User: The target is an allophanate hydrolase C-terminal domain-containing protein from Actinomycetes.

Target sequence: MSDDVVLMFVNGQAMRGGSLNDALAGARYLGAVRTAPRYRFFSFGDVFPGLARVAEGGWPVPGEIYEVSYTDLRENLLPREPAELELSVIELEDGRGSLSMVCRRPPVPGDPVREITAPGGWREHRSATADHL

Starting nanobody, numbered sequentially along its chain: QVKLEESGGGLVQAGGSLRLSCAASGRYFRYRSMGWFRQTPGKERELVAAIKAYGGSTHYADSVKGRFTISRDNAKSTVYLQMNSLKPEDTAVYYCAAENPGGKLAYWGPGTQVTVSS

A model of the two together, with the target as the first chain:
Amino acid sequence: MSDDVVLMFVNGQAMRGGSLNDALAGARYLGAVRTAPRYRFFSFGDVFPGLARVAEGGWPVPGEIYEVSYTDLRENLLPREPAELELSVIELEDGRGSLSMVCRRPPVPGDPVREITAPGGWREHRSATADHL
Amino acid sequence: QVKLEESGGGLVQAGGSLRLSCAASGRYFRYRSMGWFRQTPGKERELVAAIKAYGGSTHYADSVKGRFTISRDNAKSTVYLQMNSLKPEDTAVYYCAAENPGGKLAYWGPGTQVTVSS
């Protein structure tokens, strides 16, 4: 039997053009999608972002969806993901479930994180932040 | 914001070796791509070596491939450039660079001079 594949949503540096995207070189890109409006989105030092599930004030955060084997997850993606994030199951805007990295814990006062409010998600946030160099 | 500071430059004879260090300030160093550039008078700054974040791949300019090695120590928030078999044409100011929010190596240190003489 071949290694099974799962749906993986990414919306940070693992997206196409991001510094971690090569971890998905063996994965099948399925396109751009958005989360269900149940998440808020946070920047960790403007180096990587993370989703946090919320009861209120969530919005449909943009990202990309891939078919990823369990082998690729174990060997190529998860060992390289930030320790501040954890693997979880999220809800997509179209009702599908997907694996994704989410904040290991909700951000608290004093954390060096900022909320991302840009409607284009991480790509837009990166572009807007880069303009202030 | 990241602050970068290079060290380890100096005068060395052709055929010799030097190891450059770049200390980075700020959080989340291990998740930033890093690189080394160099500039000689009258020329544009050129990429020498890059190392991707997340334990990713390295890249080298053809002129240094096989002689130079980029590495990083995430615990010390430091990137290194090991320069072996140095040639006079390697004489330059070497700059450390870090990935900015736009995904480009565009945060810079002040640079360190490397001079290779016979």
């Amino acid at each position: 039997m071949s290694d099974d594949v799962v749906l993986m949503f990414v919306n940070g540096q693992a997206m196409r053009g991001g510094s971690l995207n090569d971890a998905l070189a063996g994965a099948r890109y399925l396109g751009a999608v958005r989360t269900a409006p149940r998440y808020r989105f946070f920047s960790f030092g403007d180096v990587f972002p993370g989703l946090a599930r919320v009861a209120e004030g969530g919005w449909p955060v943009p990202g990309e969806i891939y078919e990823v084997s369990y082998t690729d997850l174990r060997e190529n993606l998860l060992p390289r993901e930030p320790a501040e994030l954890e693997l979880s199951v999220i809800e997509l805007e179209d009702g599908r479930g997907s694996l994704s990295m989410v904040c290991r814990r909700p951000p608290v006062p004093g954390d060096p994180v900022r909320e991302i409010t840009a409607p284009g998600g991480w790509r837009e946030h990166r572009s807007a932040t880069a303009d202030h160099l | 914001q990241v602050k970068l500071e290079e060290s380890g430059g100096g005068l060395v004879q052709a055929g010799g070796s030097l190891r450059l260090s770049c200390a980075a300030s700020g959080r989340y160093f291990r998740y930033r791509s890093m690189g080394w550039f160099r500039q000689t008078p009258g020329k544009e700054r050129e990429l020498v070596a890059a190392i991707k974040a997340y334990g990713g791949s390295t890249h080298y300019a053809d002129s240094v491939k096989g002689r130079f090695t980029i590495s990083r120590d995430n615990a010390k928030s430091t990137v290194y450039l090991q320069m072996n078999s140095l040639k006079p044409e390697d004489t330059a100011v070497y700059y450390c660079a870090a990935e900015n929010p736009g995904g480009k190596l565009a945060y810079w240190g002040p640079g360190t001079q490397v001079t290779v003489s016979s």

All structures and binding outcomes here are computer predictions, not measurements.

The first variant has Y to H at position 54, P to A at 101 and A to G at 106. What happens?

Model: In CDR2, Y54 rests on target Q13, L20, R80 and P82. In CDR3, P101 meets target D46, R126 and T129, while A106 has no stable contact. The variant is expected to be a comparable binder, so the starting design remains the baseline. H54 keeps only R80, A101 keeps only D46, and G106 grazes target L133. Opposing effects may cancel.

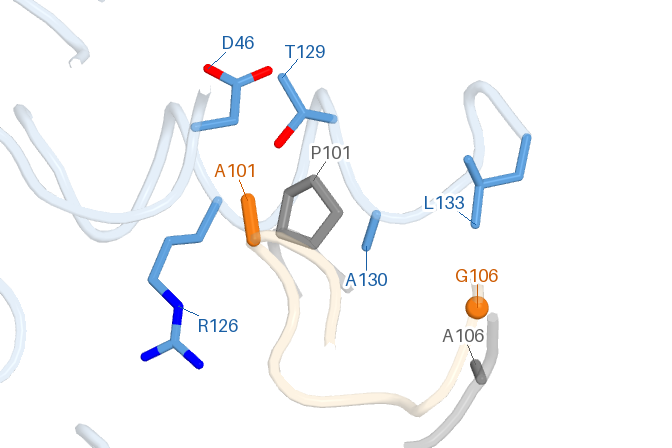
P to A at 101 and A to G at 106, with old side chains gray, new ones orange, and target residues including D46, R126 and L133 blue. Throughout, dashed lines are the polar contacts of just the one model drawn; the text follows the consensus of the predictions, so the two can differ.

User: What about P to A at 101 alone, beside target D46, R126 and T129?

Model: This is expected to be a stronger binder and becomes the baseline. A101 lies against target W122 and R126, and its backbone hydrogen bonds to Q13. Removing proline's constraint probably lets the loop settle differently.

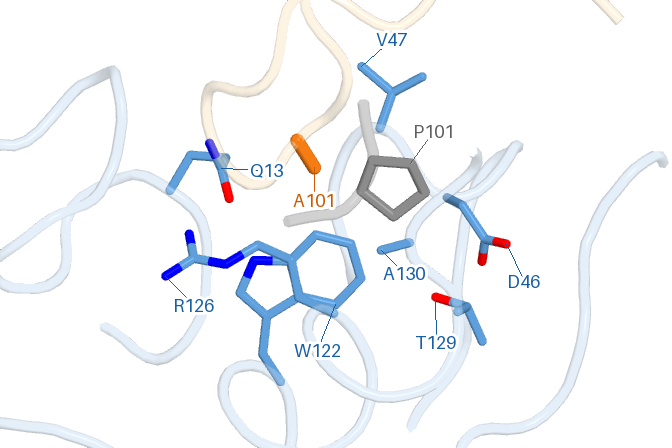
P to A at 101, with target Q13, D46, W122 and R126.

User: And R to Y at 32, N to R at 100 and Y to V at 107?

Model: R32, in CDR1, leans on target V47. In CDR3, N100 grazes target A130 and D131, and Y107 grazes L133. A much weaker binder is expected. No reliable pose emerges, so contacts cannot identify the cause.

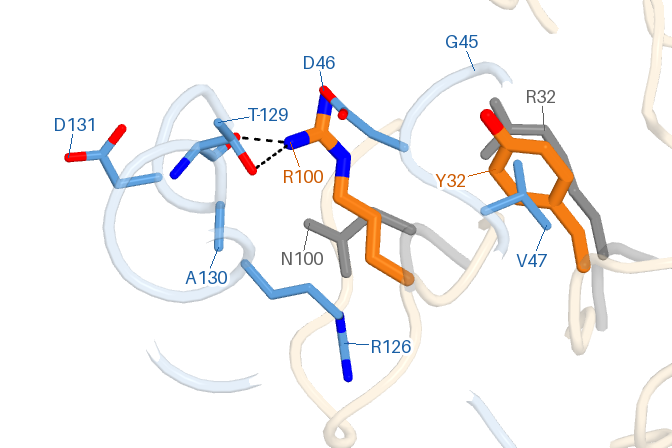
N to R at 100 and R to Y at 32, with target V47, R126 and D131.

User: How about Y to S at 28, A to H at 101 and Y to Q at 107?

Model: Y28, in CDR1, nestles among target F44, G45, V47, F48 and E84. A101 meets Q13, W122 and R126, and Y107 brushes L133. This variant is expected to be a far weaker binder, with no dependable placement. Losing the ring at 28 is a plausible cause, though it is not isolated.

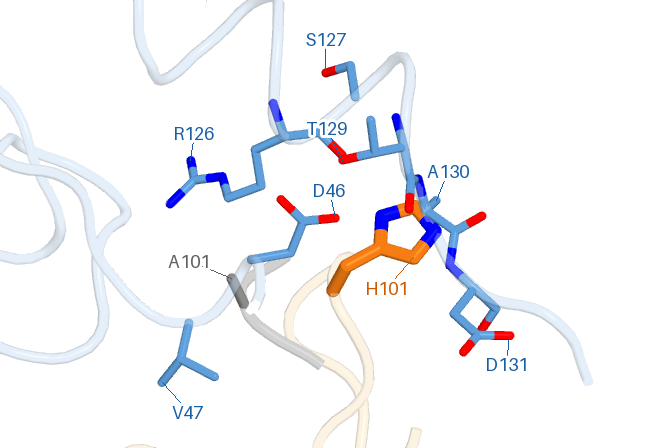
A to H at 101, laid onto the baseline pose, with target D46, R126 and A130.

User: What comes of Y to H at 31 with Y to W at 54?

Model: Y31, in CDR1, contacts target F48 and P82 and hydrogen bonds to the A83 backbone. Y54 covers target Q13, S19, L20, R80 and P82. The pair is expected to give a much weaker binder, and its pose is uncertain. Reshaping both rings around P82 may spoil their fit.

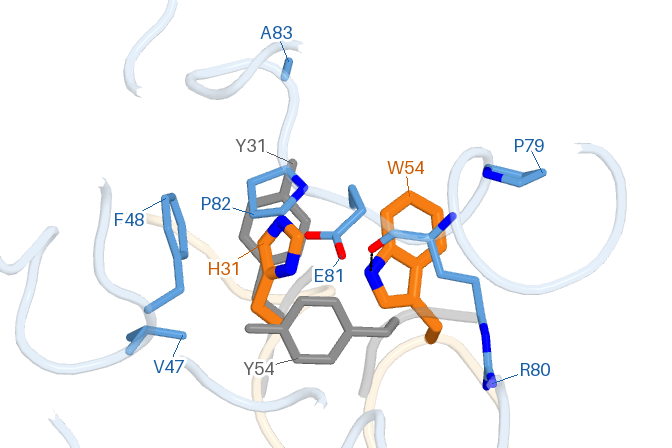
Y to H at 31 and Y to W at 54, with target F48, R80, P82 and A83.

User: Take Y to I at 28 alone, where the tyrosine sits against target F44, V47, F48 and their neighbors.

Model: A far weaker binder is expected, and it cannot be placed with confidence. Hydrophobicity alone seems insufficient: this patch probably needs a broad, flat ring, which branched isoleucine lacks.

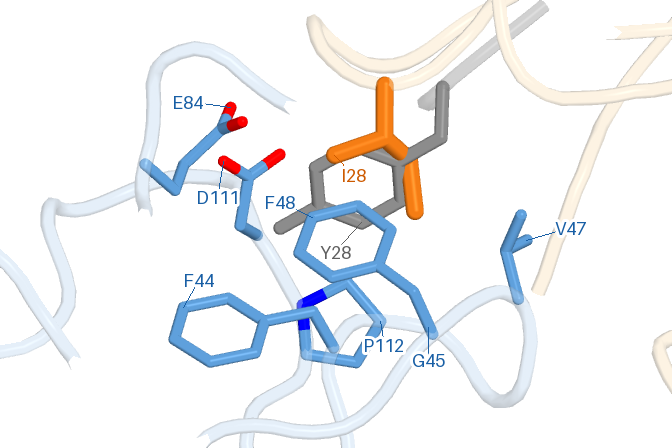
Y to I at 28, with target F44, V47, F48 and E84.

User: What about A to T at 53, G to V at 55 and Y to K at 107?

Model: In CDR2, A53 skims target R80 and G55 has no lasting contact, while Y107 skims L133. The result is expected to be a weaker binder. T53 brushes target S19 and L20, V55 finds no partner, and K107 stays near L133. The pose shifts, bringing binder N100 onto L133 and taking A101 off Q13 and W122. Added bulk in CDR2 may be responsible.

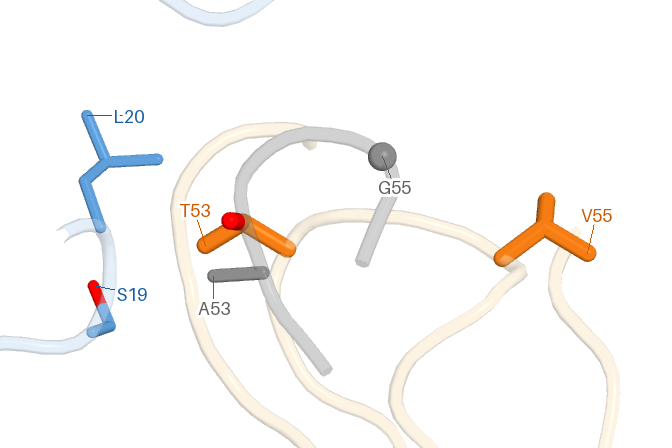
A to T at 53 and G to V at 55, with target S19 and L20.

User: And A to G at 53, Y to F at 54 and N to G at 100?

Model: A53 lightly touches target R80, Y54 occupies the patch around L20 and P82, and N100 grazes A130 and D131. A stronger binder is expected, and all three substitutions enter the baseline. F54 retains Q13, L20, P82 and a backbone hydrogen bond to R80, suggesting the hydroxyl is dispensable. G53 brushes target S19, G100 has no stable contact, and binder A101 trades Q13 and W122 for D46. No single substitution can take the credit.

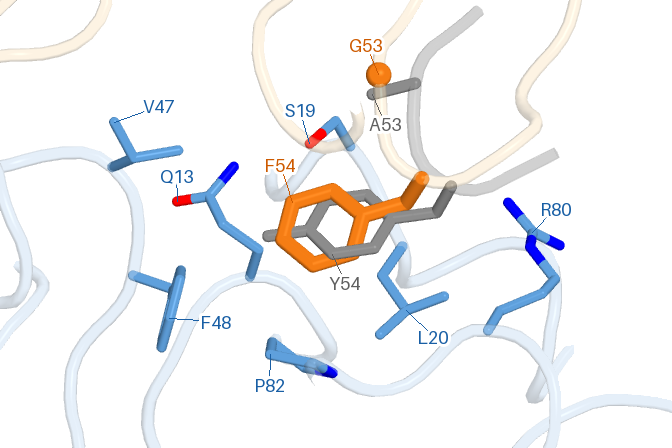
Y to F at 54 and A to G at 53, with target Q13, S19, L20, R80 and P82.

User: F54 rests on target Q13, L20 and P82. What does F to A there do?

Model: It is expected to make a weaker binder. The backbone hydrogen bond to target R80 survives but the packing disappears, so the ring itself probably contributes.

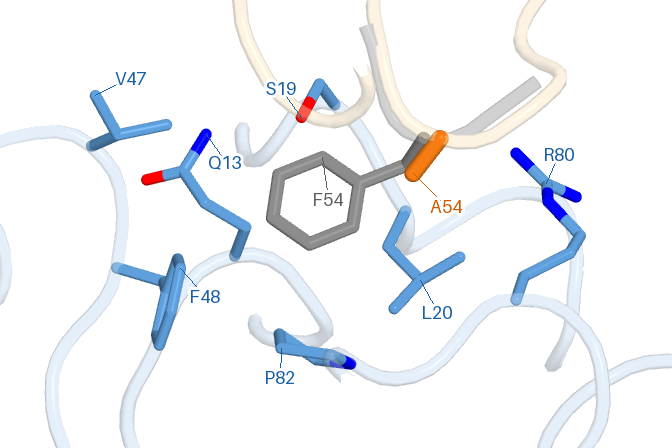
F to A at 54, with target Q13, L20, R80 and P82.

User: And F to W at 54, on that same patch?

Model: This too is expected to be a weaker binder. W54 keeps the old contacts and adds target S19 and F48, while binder Y31 gains V47. More contact need not mean a better fit, and the larger ring may crowd the site.

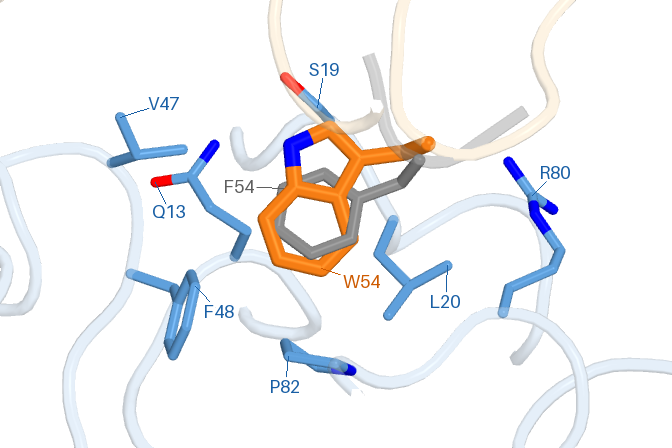
F to W at 54, with target S19, L20, F48 and P82.

User: How does R to Y at 32 fare alone, given that the arginine leans on target V47?

Model: The expectation is a weaker binder. Y32 still meets V47, so the contacts leave this unexplained. Arginine's charge or flexibility may matter.

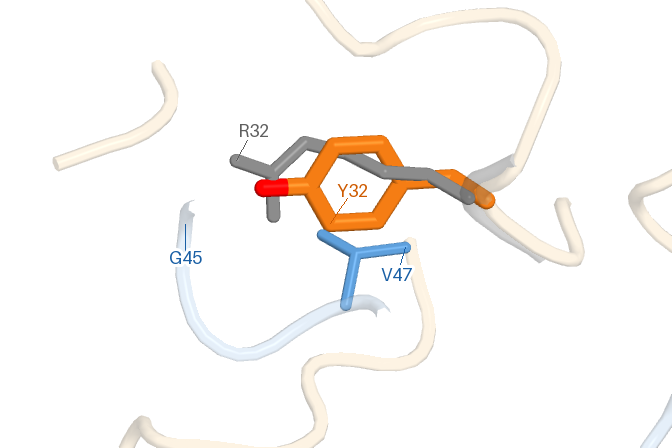
R to Y at 32, with target G45 and V47.

User: What about S to D at 33 with L to M at 105?

Model: S33, in CDR1, just reaches target S19, and L105, in CDR3, has no stable contact. This is expected to be a stronger binder, and both substitutions carry forward. D33 hydrogen bonds to S19, binder F54 also gains S19, and A101 leaves target D46. M105 remains unengaged. The new bond may help, but neither substitution is isolated.

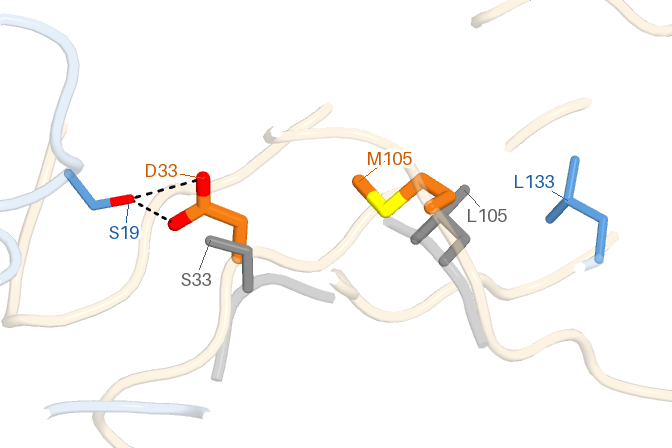
S to D at 33 and L to M at 105, with target S19 and L133.

User: With D33 bonded to target S19, what follows from D to G at 33?

Model: An about equally strong binder is expected, and the baseline keeps D33. G33 has no lasting contact, binder R32 and F54 lose V47 and S19 respectively, and binder E99 loses its salt bridge to target R126. The S19 bond therefore seems inessential.

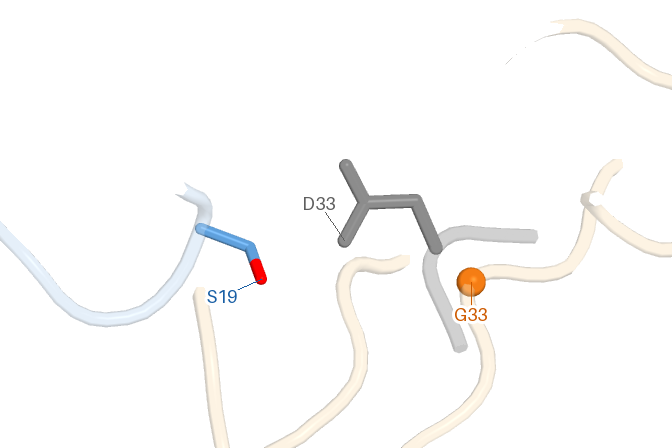
D to G at 33, with target S19.

User: Suppose R to W at 27 accompanies D to G at 33.

Model: R27, in CDR1, lies on target P112, and D33 bonds to S19. This variant is expected to be a weaker binder. W27 still meets P112, the losses seen with G33 recur, and binder A101 regains D46. Since G33 alone is neutral, the substitution at 27 is the likely cause, perhaps through added bulk or lost charge.

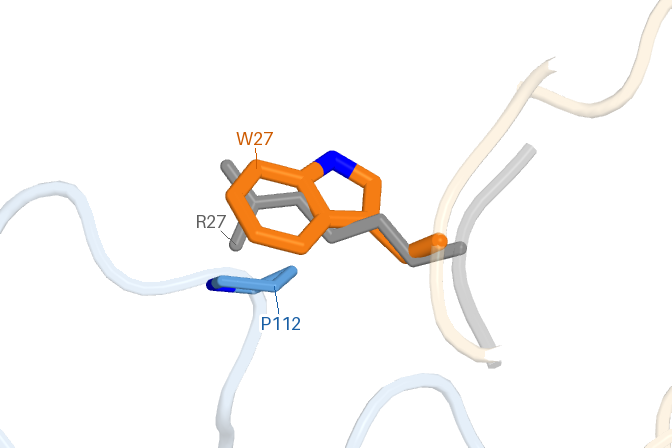
R to W at 27, with target P112.

User: And R to K at 32 with G to L at 102?

Model: R32 contacts target V47, while G102, in CDR3, grazes R126. Together the substitutions are expected to yield a weaker binder. K32 keeps V47 and L102 reaches target S127, but binder K52 comes off S19. Either substitution could be at fault.

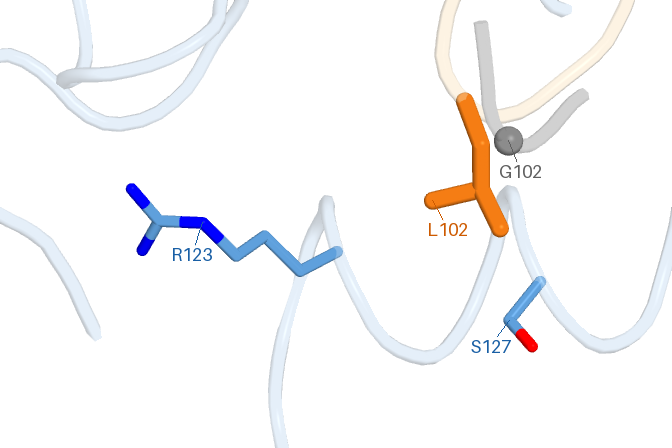
G to L at 102, with target R123 and S127.

User: What about G to F at 102, that same glycine beside target R126?

Model: It is expected to be a stronger binder and becomes the baseline. F102 lies against target loop residues Q13, M15, G17 and G18 and helix residues W122 and R123, apparently filling a hollow that glycine leaves empty. Binder K52 gains a salt bridge to target D22. Binder R32 hydrogen bonds to the G45 backbone, though it also nears the similarly charged R126.

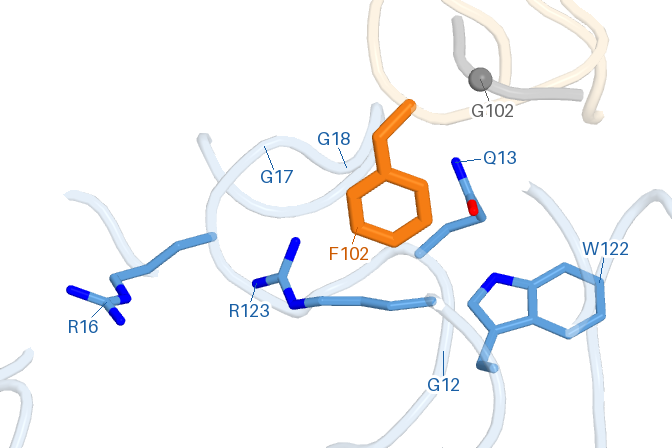
G to F at 102, with target Q13, G17, G18, W122 and R123.

User: How about Y to F at 28, G to Y at 56 and F to L at 102?

Model: Y28 occupies the patch around target F44, G56 in CDR2 skims R80, and F102 sits between loop and helix. A much weaker binder is expected. F28 keeps the tyrosine's partners, Y56 finds none, and L102 meets target S127 and A130 instead of the hollow. Salt bridges from binder K52 to D22 and from K104 to D131 disappear. Vacating the hollow probably hurts, although the other substitutions may contribute.

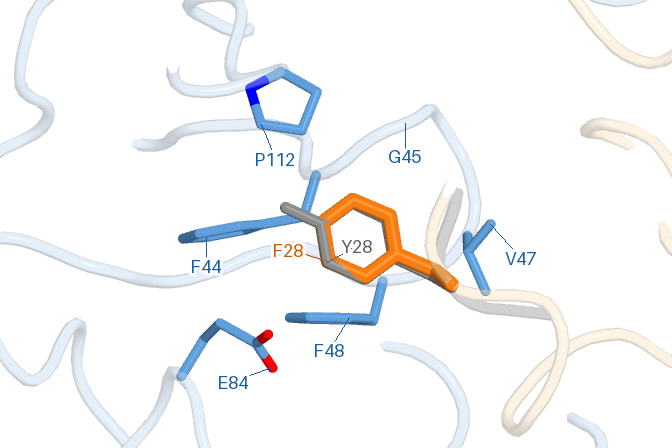
Y to F at 28, with target F44, V47, F48 and E84.

User: And G to A at 103, a CDR3 residue without a stable target contact?

Model: This is expected to be a far weaker binder. A103 also finds no partner, yet binder R32 loses its bond to target G45 and E99 its salt bridge to R126. Glycine may permit a loop conformation that even a methyl group disturbs.

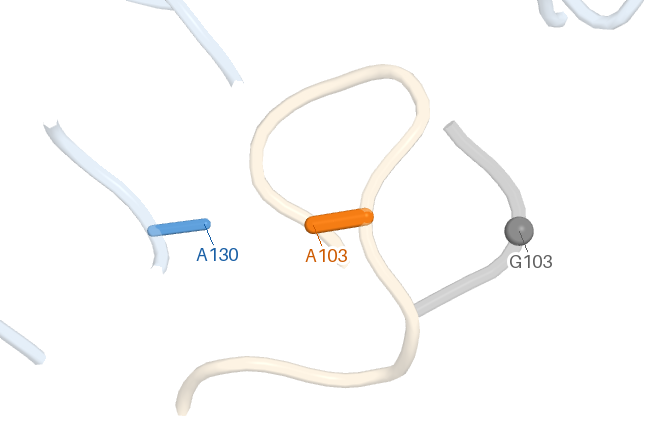
G to A at 103, with the old binder laid onto the new pose and target A130 shown.

User: Which design comes out best, and what does this target want?

Model: The best carries S to D at 33, A to G at 53, Y to F at 54, N to G at 100, P to A at 101, G to F at 102 and L to M at 105. It is expected to be a much stronger binder than the start, with a confidently predicted interface.

Its sequence: QVKLEESGGGLVQAGGSLRLSCAASGRYFRYRDMGWFRQTPGKERELVAAIKGFGGSTHYADSVKGRFTISRDNAKSTVYLQMNSLKPEDTAVYYCAAEGAFGKMAYWGPGTQVTVSS

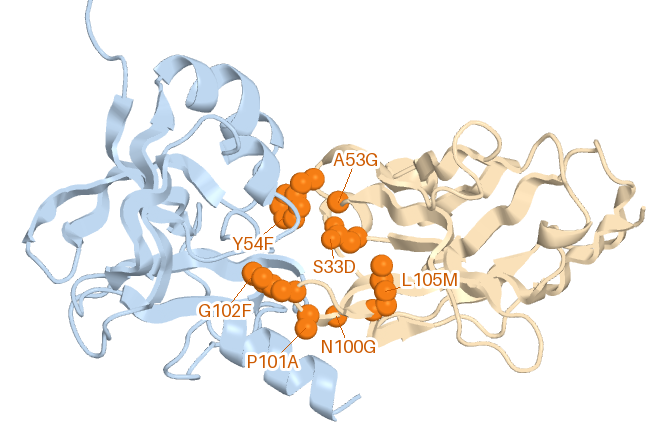
The whole final complex, with the target pale blue, the binder pale orange and side chains that differ from the start as orange spheres.

The predictions favor an interface carried by aromatic binder residues: tyrosine at 28 against target F44, V47 and F48, phenylalanine at 54 against Q13, L20 and P82, and phenylalanine at 102 between the G17 loop and W122. Binder Y31 adds a ring against F48 and P82, though its contribution is never isolated.

Around these, they favor keeping arginine at 27 and 32, alanine over proline at 101, and glycine at 103. Salt bridges from binder K52, E99 and K104 to target D22, R126 and D131 accompany the best design, while aspartate at 33 appears optional.

They disfavor replacing the aromatic rings with small or aliphatic side chains, enlarging 54 to tryptophan, and adding even a methyl group at 103, where loop shape seems to matter without direct contact.